The starting design was an antibody Fv set against small ribosomal subunit protein uS9, with its heavy chain (HC) making most of the contacts and its light chain (LC) assisting.

Target sequence: MPNRLIQTVGRRKEAIVRVRLVPGTGKFTLNGKTLEEYFPNKVHQQLIKEPLVTVERTEMFDVIATLVGGGISGQAGALRLGIARALIVFEIDDRPALKKAGFLTRDPRAKERKKYGLKKARKAPQYSKR

Starting design: VH: QVQLQESGPGLVKPSETLSLTCTVSGFSVRKHQFHWVRQAPGKGLEWLGVILDPIMPDYNTPFTSRLTISVDTSKNQFSLKLSSVTAADTAVYYCARVGDGTLGHWGQGTLVTVSS VL: EIVLTQSPDFQSVTPKEKVTITCRASQSVGSDLHWYQQKPDQSPKLLIKHASQSMSGIPSRFSGSGSGTDFTLTINSLEAEDAATYYCQQDKKLPLTFGQGTKLEIK

Predicted structure:
């Protein structure tokens, strides 16, 4: 019987990832493949594990995910978001650490764009076309 | 040192409930995964179940109607209750923790004998 | 449920001989198969994790191999202290399951 206690969705760009956490030892099953098979790039592997490391739960769960759409980097970001959301469903007290680390935003670069934003000292600029 | 220690009565009468506690030191029961495994005298190892606090437990199929695994986070303990026991439930009962990617840490075990 | 079948069930072995114990899974477990040693009146001790990764402090004469459904534990030169029962165990899927055990005795 499947464990249905924790299921979430992560999205980034066109990538959609459905995440399920089940009791386990830290294994990943991603569209039927291991983490290393689906994401051979070690930077992606580390990025995906970050939420589990941050809340110190790397050996509590196996992660089962279905990933569709987008590119491989978008899917890695969507998976990280989905895992972070699932960890909060398991334990709400993990949310401050996950939020502080930035794992709960869909576009982490959105904050940098607003830092020196267009609303400063602005005349009504003409829209260059398009 | 990290310790897992099983405790409970060594003798239980048939049809009664076997009740065991695993006391955990060095690790929080909230941050780790703990299992119960048993071994009848002269026999092999048999997995009983796992619990994640506060998630519902997952039990081995033959035990789903008789087994309860629970956690007391304030005492840093987890427990096993097995109802309606028979002589077939005589075994050494182990608690174990996931470490190093599998069940790497085991208690010493406690023998429970089911006898009139 | 994934059934693990070990072979042999029992073996009496001369010191210094090579010993091979097999474990066959009823469906693929990838490399999620682990080997334990258990001496009388002791808890199981993890020897090999994930098919082939030796635990710290385990003598180099122990090695594991295999993937999928067929796995092997090898003791290259048996020592008297290796007399014990050996179990394979999978954690690919719940319920966790163990092989029935292989008992090694010294001749």
């Amino acid at each position: 019987m499947p464990n249905r206690l924790i299921q979430t969705v992560g999205r980034r760009k066109e990538a959609i990832v459905r995440v399920r956490l089940v009791p386990g030892t830290g294994k990943f099953t991603l569209n039927g493949k291991t983490l290393e098979e689906y994401f051979p790039n070690k930077v992606h592997q580390q990025l995906i594990k970050e939420p589990l490391v941050t809340v110190e739960r790397t050996e509590m769960f196996d992660v089962i995910a279905t990933l569709v759409g987008g590119g491989i980097s978008g899917q890695a970001g969507a998976l990280r978001l989905g895992i972070a959301r699932a960890l909060i469903v398991f334990e709400i007290d993990d949310r401050p650490a996950l939020k502080k680390a930035g794992f709960l935003t869909r576009d982490p670069r959105a904050k940098e764009r607003k830092k020196y934003g267009l609303k400063k000292a602005r005349k009504a600029p003409q829209y260059s076309k398009r | 040192q990290v310790q897992l220690q099983e405790s409970g009565p060594g003798l239980v009468k048939p049809s009664e409930t076997l009740s065991l506690t695993c006391t955990v030191s060095g690790f929080s029961v909230r941050k780790h995964q703990f299992h119960w495994v048993r071994q009848a005298p002269g026999k092999g190892l048999e997995w009983l179940g796992v619990i994640l606090d506060p998630i519902m437990p997952d039990y081995n199929t033959p035990f789903t109607s008789r087994l309860t695994i629970s956690v007391d986070t304030s005492k840093n303990q987890f427990s096993l209750k097995l109802s309606s026991v028979t002589a077939a439930d005589t075994a050494v009962y182990y608690c174990a923790r996931v470490g190093d990617g599998t069940l790497g840490h085991w208690g010493q075990g406690t023998l429970v004998t089911v006898s009139s | 449920e994934i059934v693990l079948t070990q072979s042999p069930d029992f073996q009496s072995v001369t010191p210094k001989e090579k010993v091979t114990i097999t474990c066959r899974a009823s469906q693929s477990v990838g490399s999620d198969l682990h080997w334990y040693q258990q001496k009388p009146d002791q808890s199981p001790k993890l020897l090999i994790k994930h098919a082939s990764q030796s635990m710290s402090g385990i003598p180099s004469r122990f090695s594991g191999s295999g993937s999928g459904t067929d796995f092997t534990l090898t003791i290259n030169s048996l020592e008297a202290e290796d007399a014990a029962t050996y179990y394979c165990q999978q954690d690919k899927k719940l319920p966790l399951t163990f092989g029935q055990g292989t008992k090694l005795e010294i001749k």

Numbering runs sequentially along each chain, and residues without HC or LC belong to the target. Every structure and binding effect described here was predicted by computation, not measured.

In CDR-H2, HC Leu52 rested on a hydrophobic patch formed by Pro23, Met60, Phe61 and Phe90. From CDR-H1, HC Arg30, HC Lys31 and HC Gln33 made hydrogen bonds to the target, while CDR-H3 lay against Thr25 and Glu59. LC Asp32 and LC Asp91 met Lys27.

The first variant, HC P54G, was predicted to be strongly helpful and became the parent sequence. Neither proline nor glycine made a steady target contact there. Next door, however, HC Asp53 gained a salt bridge with Arg57 and packing against Met60, and HC Gln33 reached the Glu59 backbone. The benefit was probably indirect, with glycine letting this particular loop settle differently.

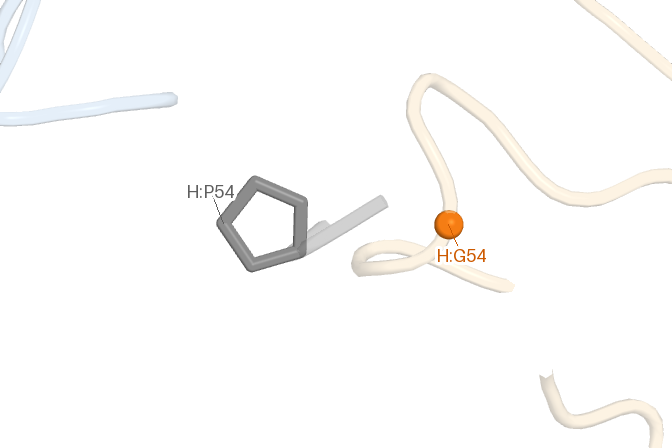
HC P54G, with the old binder laid onto the new pose, shows the old side chain in gray and the new in orange, with no target residue (blue in close-ups) near enough to draw. In every panel, a dashed line is a polar contact in that particular model; only those that persist from model to model count as bonds in the text.

HC D53I+D100S was predicted to be harmful. HC Ile53 gave up Arg57 and Met60 and only grazed Phe90, and the pose shifted. HC Ser100 kept the backbone hydrogen bond to Glu59. A site near charged Arg57 and Glu91 may prefer a polar side chain to isoleucine, although neither swap was tested alone.

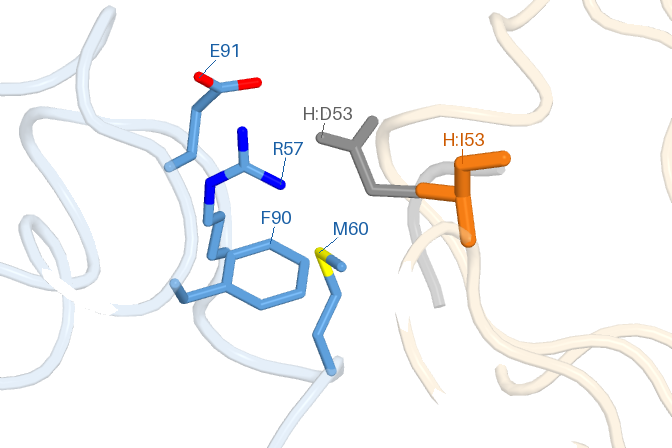
HC D53I is shown with target Arg57, Met60, Phe90 and Glu91.

For HC D58K+V98Q, the predicted effect was severely harmful. HC Asp58 had hydrogen-bonded to Asn3 and leaned on Pro23, while HC Val98 had rested on Thr25. The variant could not be placed reliably on the target, so the charge reversal, the longer polar side chain or both could have been responsible.

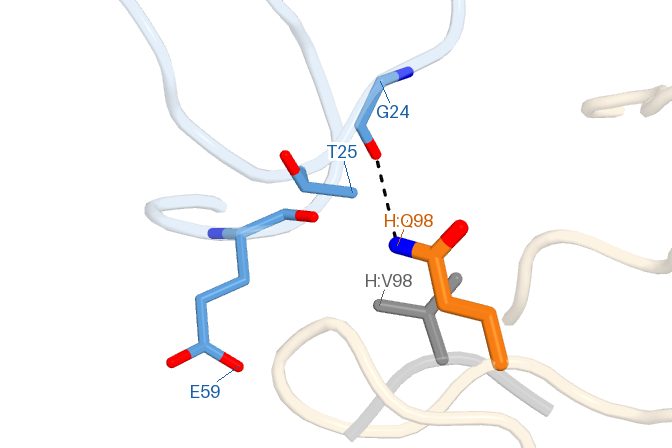
HC V98Q is shown with target Gly24, Thr25 and Glu59.

HC K31E was also predicted to be very harmful, leaving no dependable binding geometry. The lysine had donated a hydrogen bond to the Val55 backbone and formed a salt bridge with Asp94. Glutamate can do neither and would probably repel Asp94, which apparently outweighed removing a positive charge near Arg57.

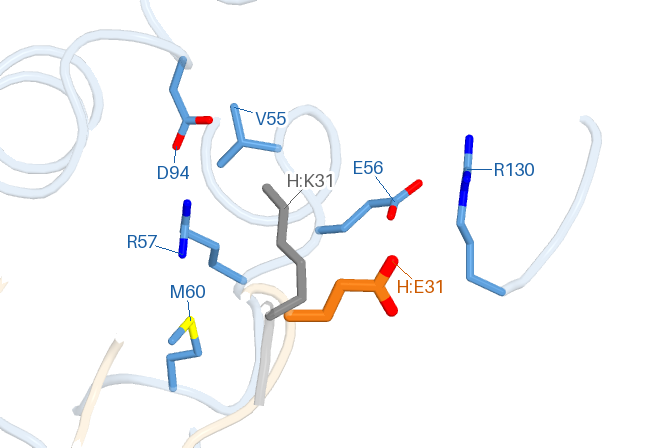
HC K31E is shown with target Val55, Glu56, Arg57, Met60, Asp94 and Arg130.

The swap HC M56F was predicted to be strongly harmful. Methionine had fitted among Arg4, Ile6, Pro23 and Phe90. A rigid ring may not follow that surface as a flexible chain can, though there was no trustworthy pose in which to check this.

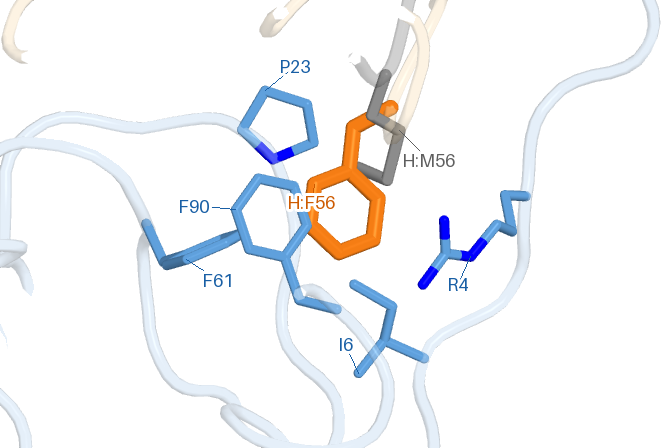
HC M56F, laid onto the earlier design's pose, is shown with target Arg4, Ile6, Pro23, Phe61 and Phe90.

On the light chain, LC D32E was predicted to be harmful. Glutamate kept the negative charge and lay against Lys27 as aspartate had, while HC Lys31 gained packing against Arg57. These contacts did not explain the decline.

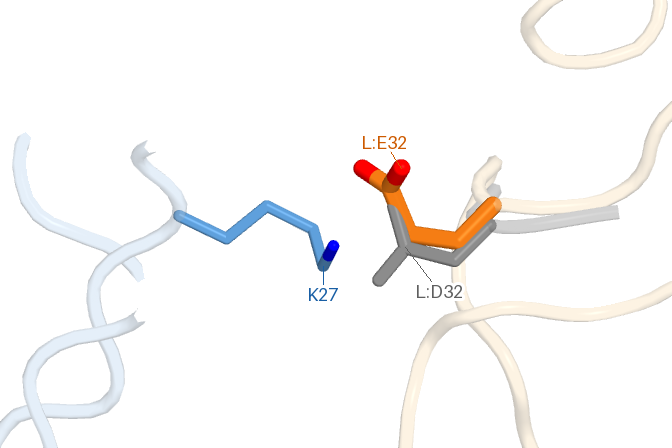
LC D32E is shown with target Lys27.

Pairing HC L52I + LC K92H had a harmful predicted effect. HC Ile52 held Pro23, Met60 and Phe90 but lost Phe61, and LC His92 dropped the lysine's faint contacts with Lys27, Thr29 and Asp62. The binder shifted, bringing HC Ile55 onto Pro23 and Phe61 while HC Asp53 lost Arg57 and Met60. Branching closer to the backbone may have fitted the patch less well, but the swaps were not separated.

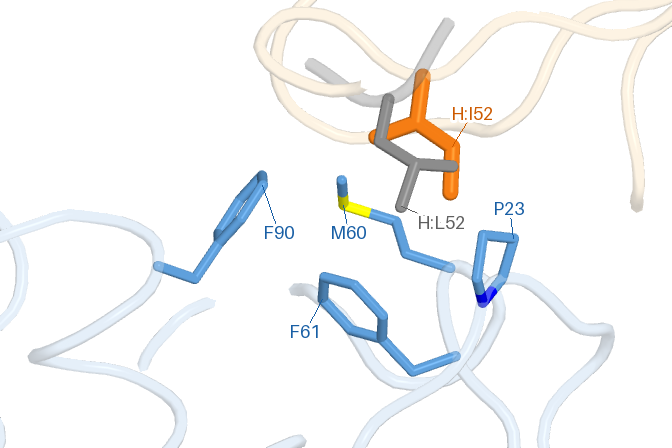
HC L52I is shown with target Pro23, Met60, Phe61 and Phe90.

HC P57K+V98A was predicted to be severely harmful and gave no reliable pose. HC Pro57 had only brushed Met1 and Asn3, whereas HC Val98 had sat against Thr25, which alanine might not reach. Both variants replacing this valine fared badly, hinting that it mattered, but each carried another swap.

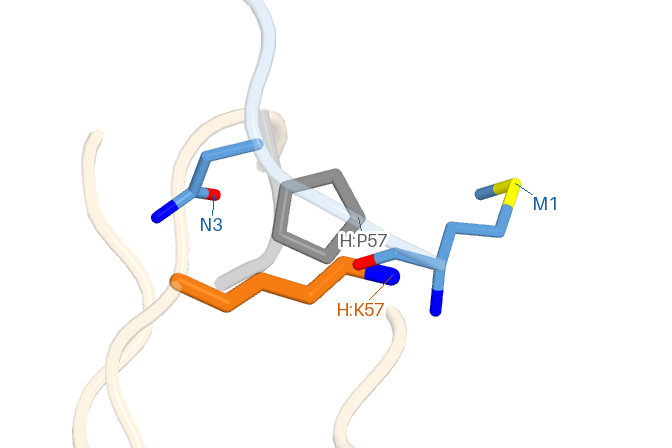
HC P57K is shown with target Met1 and Asn3.

The single swap HC D58I was predicted to be very harmful. Isoleucine retained Pro23 but lost the aspartate's hydrogen bond and packing with Asn3. Hydrophobic contact alone seemed a poor substitute for a polar link to the target's N-terminal segment.

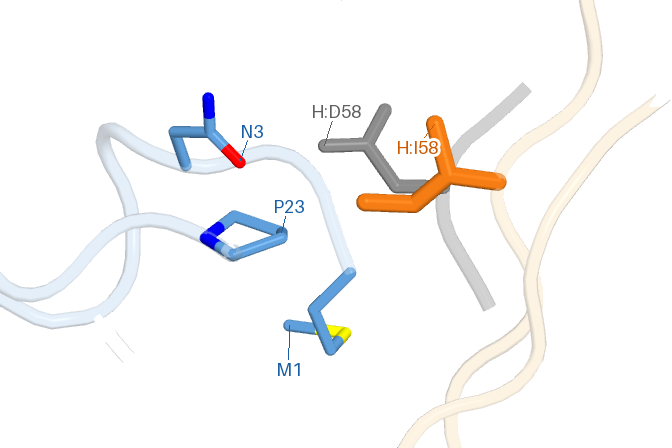
HC D58I is shown with target Met1, Asn3 and Pro23.

HC D53N+M56F came out as strongly harmful in the prediction, with no credible placement. It removed the charge that had paired with Arg57 and again replaced the well-packed methionine. Because HC M56F had been so damaging alone, this variant said little about asparagine.

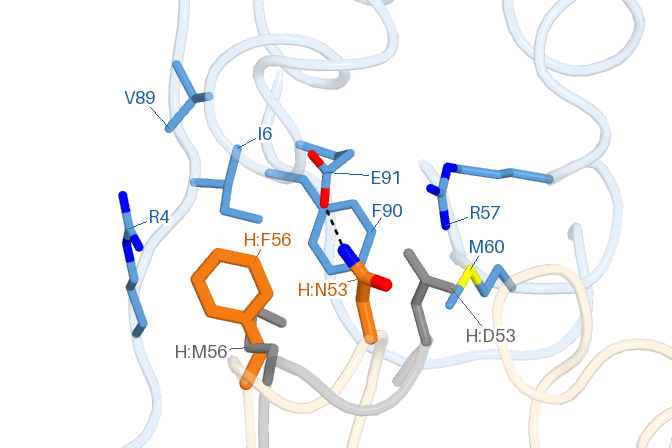
HC D53N+M56F is shown with target Arg4, Ile6, Arg57, Met60, Val89, Phe90 and Glu91.

HC D53N+P57G was predicted to be helpful, and both swaps joined HC P54G in the parent sequence. HC Asn53 surrendered the Arg57 salt bridge and Met60 contact but stayed on Phe90 and hydrogen-bonded to Glu91, where aspartate had faced a like charge. HC Gly57 lightly touched Pro2, Asn3 and Pro23. Elsewhere, HC Ile51 reached Pro2 and HC Arg30 gained a salt bridge with Asp93. Relieved repulsion and a more pliable loop could each have contributed.

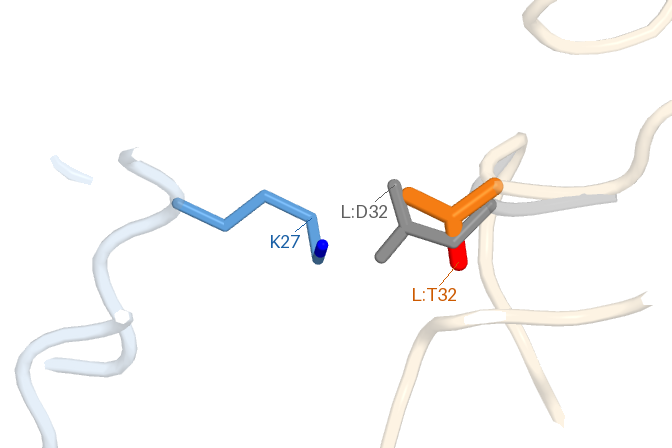
LC D32T is shown with target Lys27.

Correction of sequence: before that double swap was made, LC D32T had been tried on the parent sequence carrying only HC P54G, and was predicted to be harmful. Threonine still lay against Lys27, so the contacts offered no clear reason. Lost charge could not be the whole story, since glutamate had also fallen short. LC Asp32 was therefore retained when HC D53N+P57G was adopted.

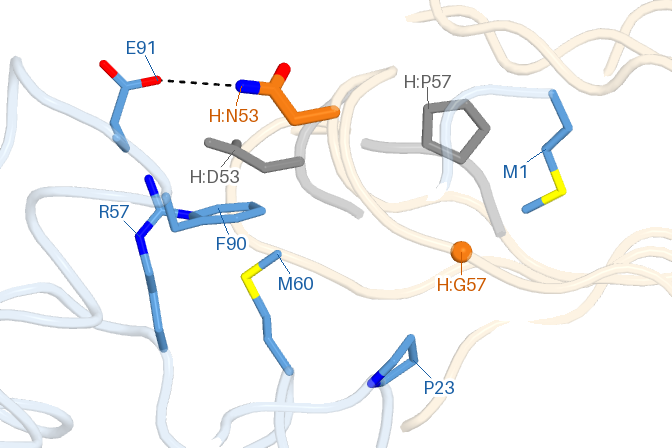
HC D53N+P57G is shown with target Met1, Pro23, Arg57, Met60, Phe90 and Glu91.

HC G54P+G101R was predicted to be helpful and became the parent sequence in turn. HC Arg101 kept the backbone hydrogen bond to Glu59, packed against that residue and added hydrogen bonds to the Thr25 and Gly26 backbone. The restored HC Pro54 merely grazed Pro2, as glycine had. HC Asn53 gained a hydrogen bond to the Phe90 backbone, although salt bridges to Asp93, Asp94 and Lys27 disappeared. Arginine's reach was a plausible source of the gain, and the remodelled loop may no longer have needed HC Gly54, but neither effect was isolated.

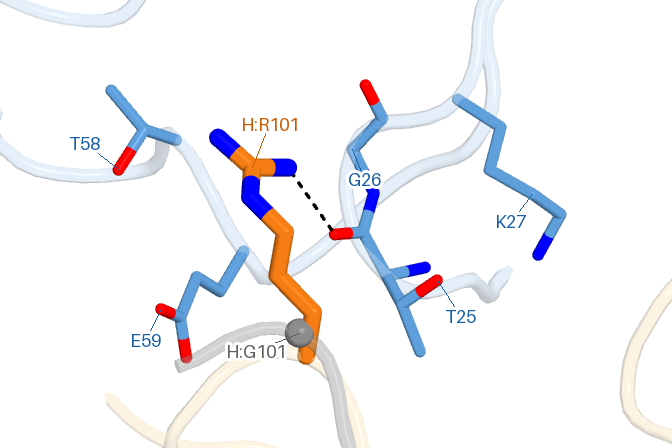
HC G101R is shown with target Thr25, Gly26, Lys27, Thr58 and Glu59.

HC G57A+R101G was predicted to be harmful. HC Ala57 lost the glycine's backbone pairing with Asn3, HC Ile55 lost its own bonds to Asn3, and HC Met56 left Leu5. HC Gly101 kept only the backbone bond to Glu59. Salt bridges to Asp93 and Lys27 returned without compensating, suggesting that the backbone contacts mattered more.

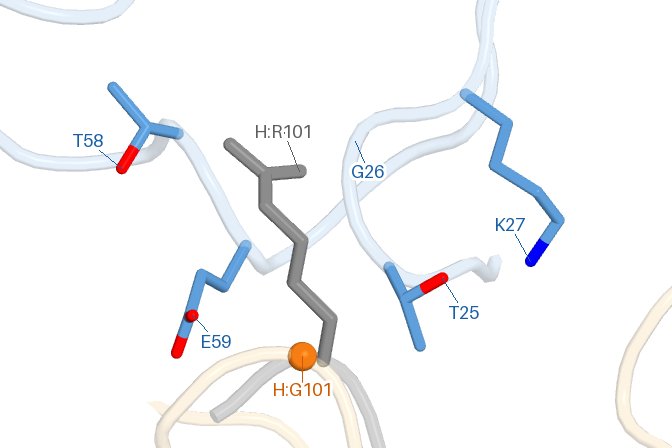
HC R101G is shown with target Thr25, Gly26, Lys27, Thr58 and Glu59.

The best design overall carried HC D53N+P57G+G101R. It was predicted to be far better than the start, with a confidently modelled interface.

Final design: VH: QVQLQESGPGLVKPSETLSLTCTVSGFSVRKHQFHWVRQAPGKGLEWLGVILNPIMGDYNTPFTSRLTISVDTSKNQFSLKLSSVTAADTAVYYCARVGDRTLGHWGQGTLVTVSS VL: EIVLTQSPDFQSVTPKEKVTITCRASQSVGSDLHWYQQKPDQSPKLLIKHASQSMSGIPSRFSGSGSGTDFTLTINSLEAEDAATYYCQQDKKLPLTFGQGTKLEIK

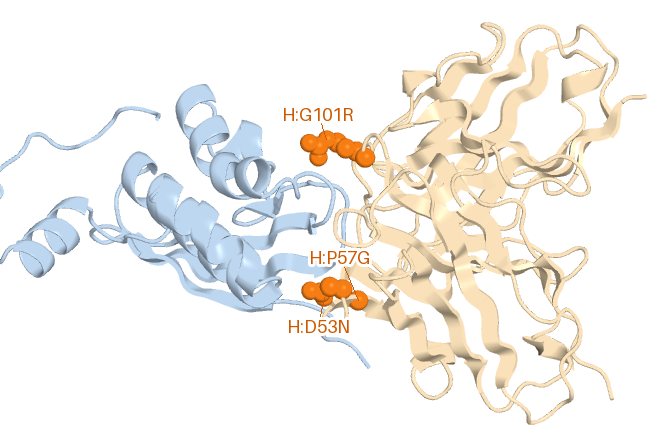
The final complex is shown with the target pale blue, the binder pale orange and side chains that differ from the start as orange spheres.

The predictions favored a binder that covered the patch around Pro23, Phe61 and Phe90 with HC Leu52 and flexible HC Met56, then surrounded it with hydrogen bonds. That meant neutral, polar HC Asn53 beside Phe90 and Glu91, HC Gly57 pairing with the Asn3 backbone, and long HC Arg101 reaching Thr25 and Gly26, though each arrived alongside another swap. They also favored keeping positive HC Lys31 at the Val55 backbone, acidic HC Asp58, which ended up paired with Arg4, short LC Asp32 against Lys27, and probably HC Val98. They argued against an acid at HC 31, phenylalanine at HC 56, a hydrophobic side chain at HC 58, glutamate or threonine at LC 32 and, less certainly, isoleucine at HC 52 or HC 53.